Interviewer: The target is a pyridoxamine 5'-phosphate oxidase N-terminal domain-containing protein from unclassified Chloroflexota, possibly just one domain of it: MPDLTPVLALLAETRSLSLATLDPDGRPRATPLFFAFDDQACLFFLSERETQHCRNLSRDSSAAASLYPEVADWHEIRGLQIRGFASVVPASEREPALALYTTRFPFAGELGGIVSLSEIYCLHPTWVRLIDNRQGFGYKREWNLP

The starting design is a 74-residue minibinder: MTDAELKAKARETIKAILEKLDEDPEKKNSPIGKELVKAAEDAKEKLESGAESPKHVNGRLEMLSMFVNDYMNG

Here is the predicted structure of the unmutated complex.
Amino acid sequence: MPDLTPVLALLAETRSLSLATLDPDGRPRATPLFFAFDDQACLFFLSERETQHCRNLSRDSSAAASLYPEVADWHEIRGLQIRGFASVVPASEREPALALYTTRFPFAGELGGIVSLSEIYCLHPTWVRLIDNRQGFGYKREWNLP
Amino acid sequence: MTDAELKAKARETIKAILEKLDEDPEKKNSPIGKELVKAAEDAKEKLESGAESPKHVNGRLEMLSMFVNDYMNG
Repeated sequence: MPDLTPVLALLAETRSLSLATLDPDGRPRATPLFFAFDDQACLFFLSERETQHCRNLSRDSSAAASLYPEVADWHEIRGLQIRGFASVVPASEREPALALYTTRFPFAGELGGIVSLSEIYCLHPTWVRLIDNRQGFGYKREWNLP
Repeated sequence: MTDAELKAKARETIKAILEKLDEDPEKKNSPIGKELVKAAEDAKEKLESGAESPKHVNGRLEMLSMFVNDYMNG
């Protein structure tokens, strides 16, 4: 099992990501989303299924994500680049996934009507790149995941 | 931020949410659009009555704003 500790640490420091999906004409679409995550670096988000990024994923689950913590100094720039596949979490797994999301964002639990009308999606990473200037300018580390 | 500043921020956010929903009546009147309106109006009621603190209301509005942006702009 790969050691994802530095990836998980960065995920814990950020609340939103930019999700890349493919529009019907093949052009990229970027969507900002609040996300939760598990210990395998799978990323979970809530969205209504008729939004464009969700329609994109139902046609082609190929996705990417980018996220960075806010920093004051370029020497502290860190971030993740992620490629993978995103799809609706199966019904049997919805409640555990939703629990991860509401634990991270307790106020989402107070929006029950919106949550019940939304799907929870999981981005399964197949490739991750960490950028971390704290370890030297341009330092990077990459993971290929099953 | 003071309670007064947090109340003003919450009022501004609620107004922005409702104005955004008004931009597309078809989406506003959908099942999820109605829930978004209901959540915004409930936040307004709780803020103005004092039933919830301004800090708590702003926390809910942060999440609501994301759902509104996702739905209305997607």

How does it sit?

Designer: Helix 4 lays M63, M66 and F67 against a hydrophobic target surface that includes F34, L46, F107 and L111, flanked by polar contacts to R15 and E110. Helix 3 meets the target around I114 and L117. Every structure and outcome here is a model's prediction, with nothing measured in an assay.

Interviewer: The binder's H56 rests on target F107 and hydrogen-bonds to E110. What does H56V do?

Designer: It ranks lower than the start. Valine makes no steady target contact, probably because it is short and cannot hydrogen-bond.

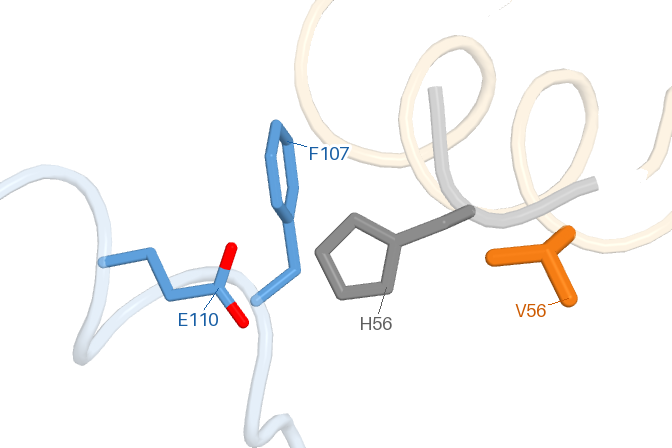
H56V beside target F107 and E110, with the old side chain gray, the new one orange and target residues blue. The close-ups each come from a single predicted structure, whose polar contacts are dashed; some don't hold up in repeat predictions, and the text doesn't count them.

Interviewer: And E35R, where the helix 3 glutamate lies against target G113?

Designer: Predicted binding is much weaker. The model cannot place this variant with confidence, so there are no reliable contacts to explain why.

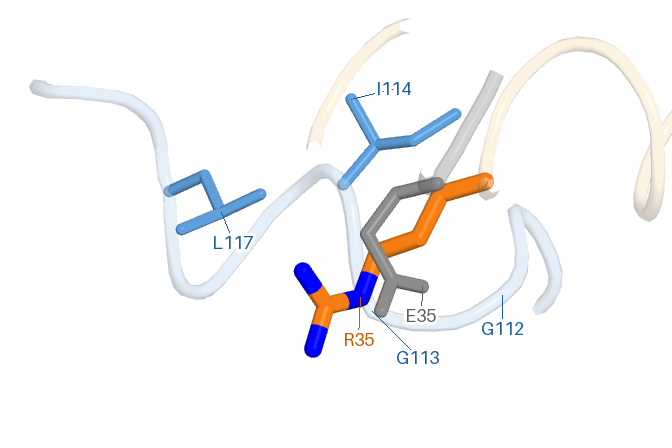
E35R with target G112, G113, I114 and L117.

Interviewer: Near the end of helix 4, Y71 leans on target E48. How does Y71K fare?

Designer: It ranks higher and becomes the current lead. Lysine keeps that contact and adds a salt bridge with E48, the likely source of the gain. The binder's R60 and M63 also reach target L111.

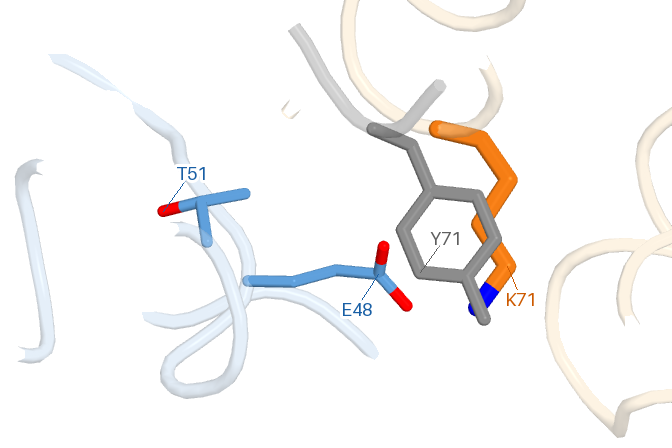
Y71K with target E48 and T51.

Interviewer: On helix 3, I32 touches target E48, I114 and L117. What about I32Y?

Designer: The modelled interaction gets stronger, so Y32 joins K71 in the current lead. Tyrosine meets the same three residues, and the binder's E35 now reaches L117. The larger ring may cover this partly hydrophobic patch more fully.

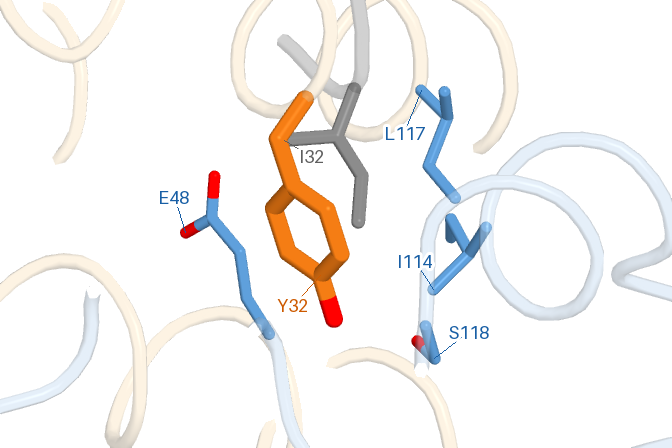
I32Y with target E48, I114, L117 and S118.

Interviewer: E35 now lies along target G113, I114 and L117. What happens with E35D?

Designer: That variant is far less likely to bind, by the model. Aspartate keeps only G113. It has the same charge but one carbon fewer, which suggests that reach matters here.

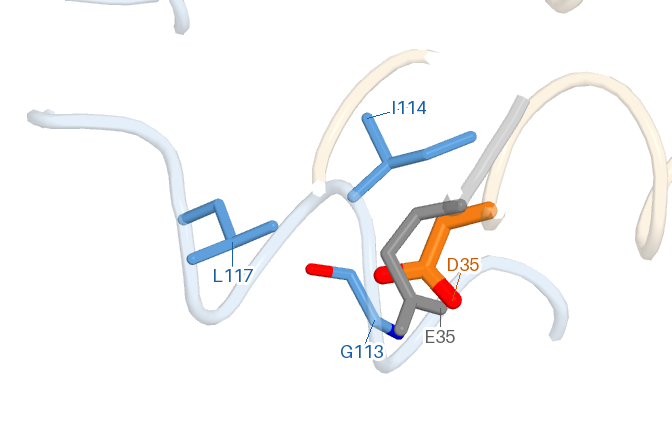
E35D with target G113, I114 and L117.

Interviewer: In helix 4, M63 nestles among target F34, Y101, F105, F107, A108 and L111. What does M63N give?

Designer: Much weaker predicted binding. Asparagine retains only F34, and the binder's G74 loses a backbone hydrogen bond to target Q52. A short, polar amide seems a poor replacement for a flexible, nonpolar chain in this aromatic pocket.

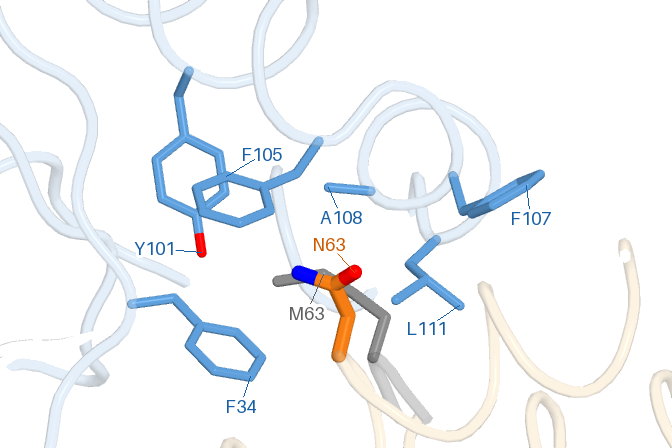
M63N with target F34, Y101, F105, F107, A108 and L111.

Interviewer: One turn along, F67 sits against target L46, L111 and I114. How about F67Y?

Designer: It ranks far below the current lead. The hydroxyl finds a hydrogen bond to target Y101, but the L46 contact goes, and the binder's R60 and M63 leave L111. Accommodating a polar group probably disturbs the packing more than the bond repays.

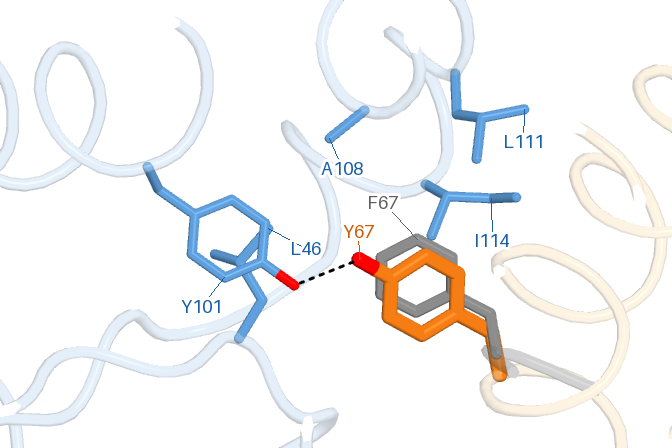
F67Y with target L46, Y101, A108, L111 and I114.

Interviewer: Y32 covers target E48, I114 and L117. What comes of Y32T?

Designer: The modelled interaction gets weaker. Threonine hydrogen-bonds to E48 but reaches neither I114 nor L117. Isoleucine and tyrosine both touched those two, so hydrophobic coverage appears to be worth more than that bond.

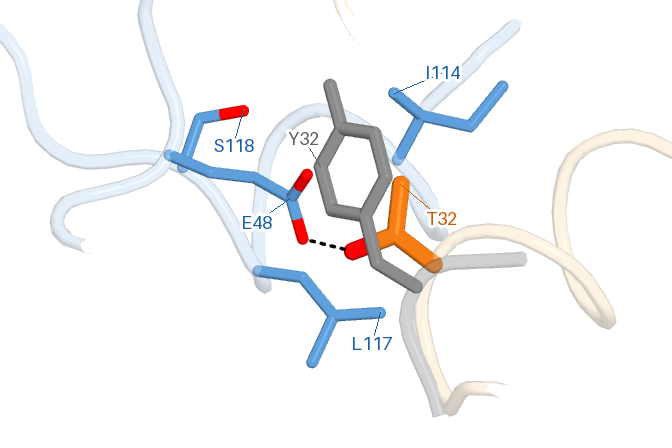
Y32T with target E48, I114, L117 and S118.

Interviewer: What about E35Q, at the glutamate touching target G113, I114 and L117?

Designer: The ranking is essentially unchanged, and the current lead keeps E35. Glutamine holds G113 and I114, though not L117. Since shorter aspartate and longer arginine both fared badly, the right length seems more important than a negative charge.

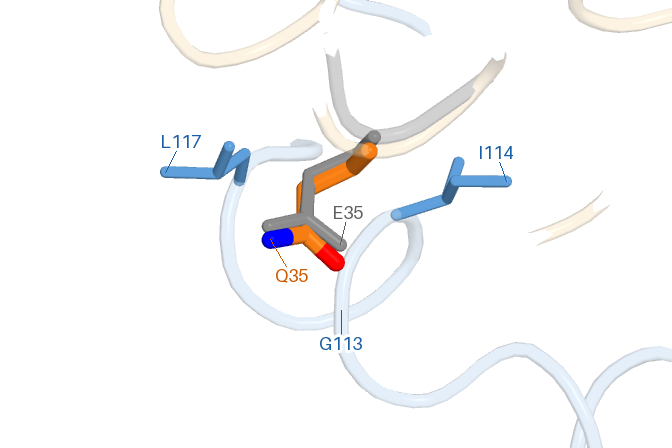
E35Q with target G113, I114 and L117.

Interviewer: The binder's L64 only grazes target L111 and I114. What does L64Y do?

Designer: By the model, binding becomes much less likely. Tyrosine does settle against L111, but the binder's H56 loses target E110 and E35 loses L117. The bulkier ring may shift how both helices sit.

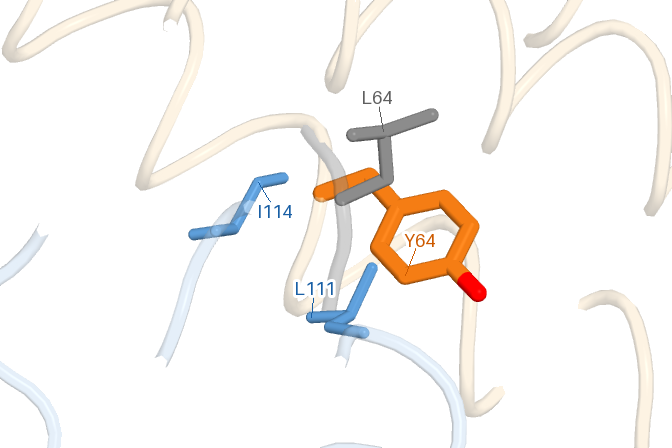
L64Y with target L111 and I114.

Interviewer: G59, in helix 4, just brushes target F107. And G59S?

Designer: It ranks much lower. Serine presses against F107, while the binder's H56 loses its hydrogen bond to target E110. Glycine's lack of a side chain probably lets the helix approach closely, leaving little room even for serine.

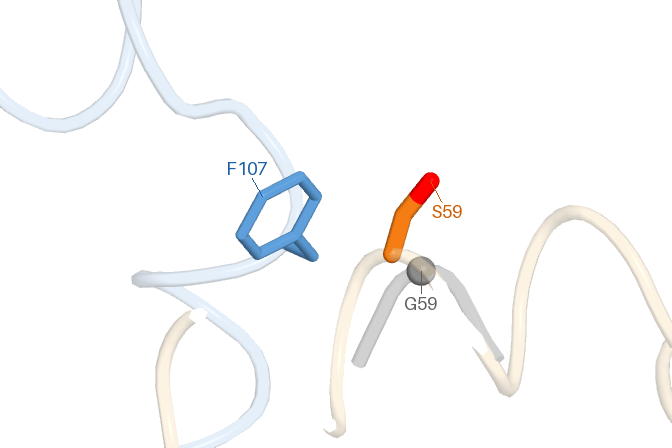
G59S with target F107.

Interviewer: Take F67R, replacing the ring that meets target L46, L111 and I114.

Designer: Predicted binding is far weaker. Arginine hydrogen-bonds to the backbone of L46 but packs against only I114, and the binder's R60 and M63 come away from L111. As with tyrosine, a new hydrogen bond apparently cannot offset lost hydrophobic packing.

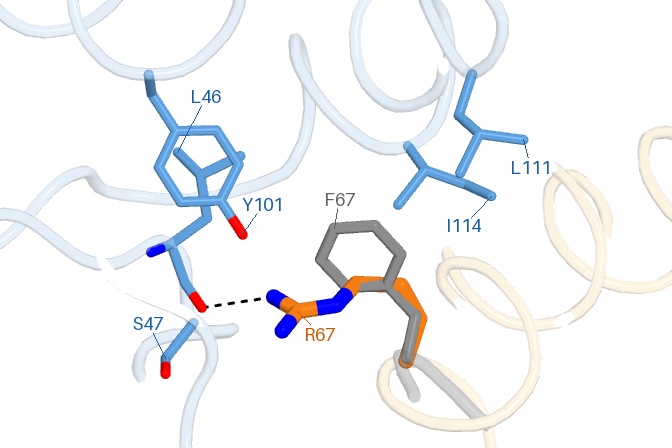
F67R with target L46, S47, Y101, L111 and I114.

Interviewer: H56 touches target F107 and hydrogen-bonds to E110. How does H56R compare?

Designer: It ranks below the current lead. Arginine keeps F107 and forms a salt bridge with E110, yet the binder's R60 and M63 lose target L111. Fitting the longer side chain may loosen the neighboring packing.

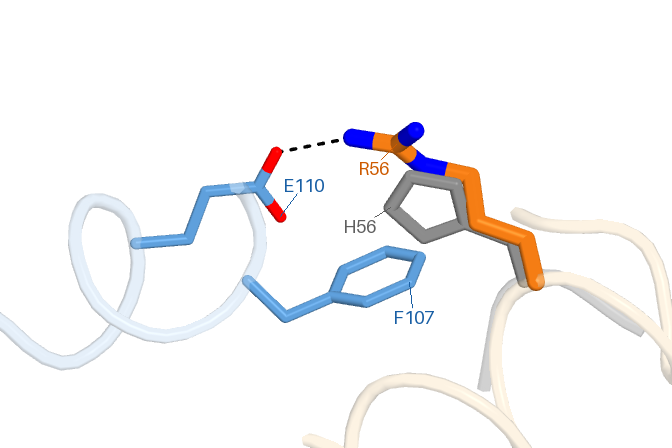
H56R with target F107 and E110.

Interviewer: The binder's E62 forms a salt bridge with target R15. What follows from E62R?

Designer: The modelled interaction gets much weaker. Arginine finds no lasting target contact. The substitution removes an attraction and puts two positive charges near each other, which likely accounts for the drop.

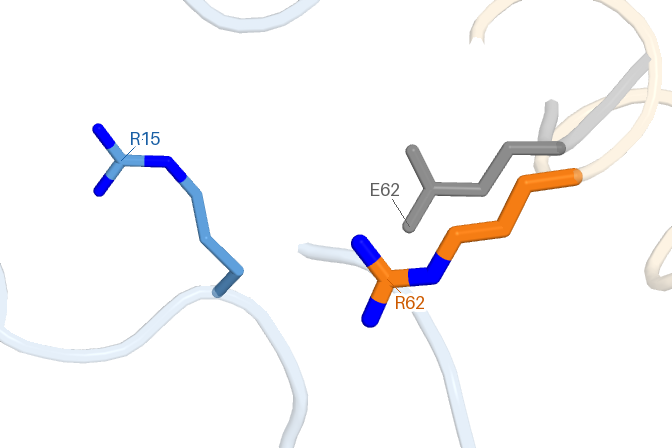
E62R with target R15.

Interviewer: K71 lies against target E48 and forms a salt bridge with it. What about K71Y, restoring the starting residue?

Designer: It is more likely to bind, by the model, and becomes the current lead, with Y32 retained. Tyrosine touches E48 without a salt bridge, while the binder's D70 gains hydrogen bonds to target S47 and H53. Lysine was favored when position 32 was isoleucine. Both positions touch E48, so the preference at one may depend on the other, though the contacts do not settle why.

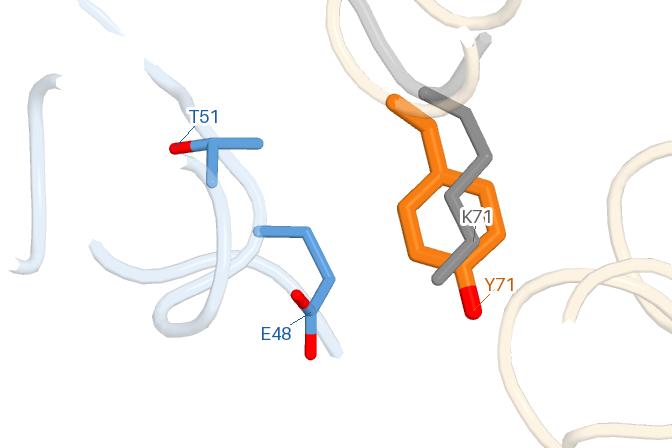
K71Y with target E48 and T51.

Interviewer: And H56L, at the histidine contacting target F107 and E110?

Designer: Predicted binding is much weaker. Leucine keeps F107 but cannot hydrogen-bond to E110, and the binder's R60 and M63 lose target L111. Taken with valine and arginine, this suggests the site suits histidine's combination of a compact ring and a polar group.

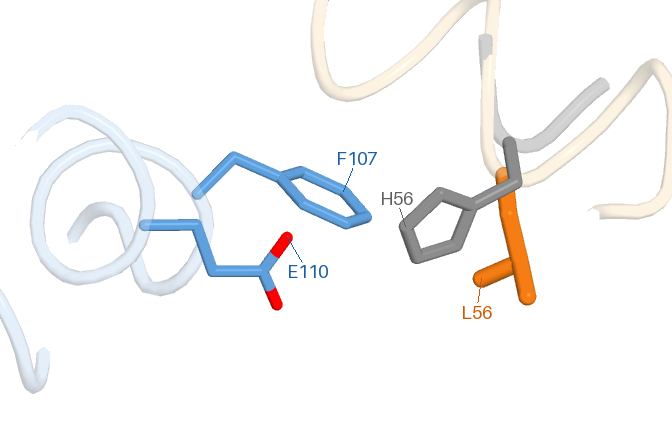
H56L with target F107 and E110.

Interviewer: Which design ranks highest overall?

Designer: The current lead after K71Y: MTDAELKAKARETIKAILEKLDEDPEKKNSPYGKELVKAAEDAKEKLESGAESPKHVNGRLEMLSMFVNDYMNG

Because position 71 returned to tyrosine, it differs from the start only by I32Y, yet it ranks far higher, and its interface is predicted with confidence. In this complex, Y32 also hydrogen-bonds to target S118. One possible strain is that the binder's E52 lies near the like-charged target E110.

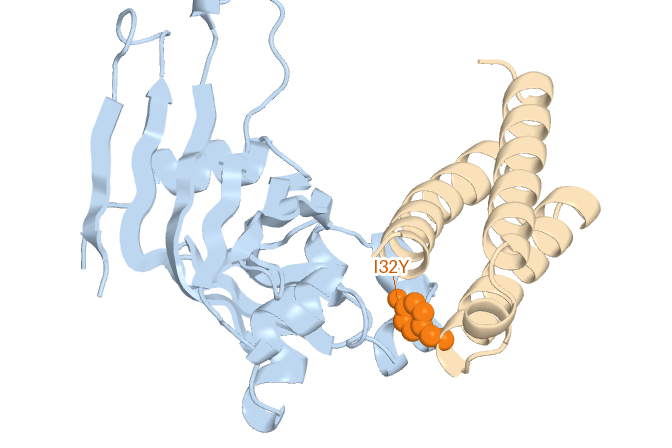
The whole final complex, with the target pale blue, the binder pale orange and the side chain that differs from the start as orange spheres.

Interviewer: So what does this target want from a binder?

Designer: The predictions favor a nonpolar center on helix 4, with M63 in the target's aromatic pocket and F67 against L46, L111 and I114. Beside them, they favor glycine at 59 and leucine over tyrosine at 64. Around that center, the binder's E62 pairs with target R15, H56 and R60 engage E110, and D70 meets S47 and H53.

On helix 3, they favor tyrosine at 32, covering target I114 and L117, and a side chain of glutamate's or glutamine's length at 35. With Y32 present, tyrosine outranks lysine at 71.

They disfavor polar groups at 63 or 67, added bulk at 59 or 64, and a positive charge facing target R15. A new hydrogen bond or salt bridge did not pay off in the model when it cost hydrophobic contact with target L111 or I114.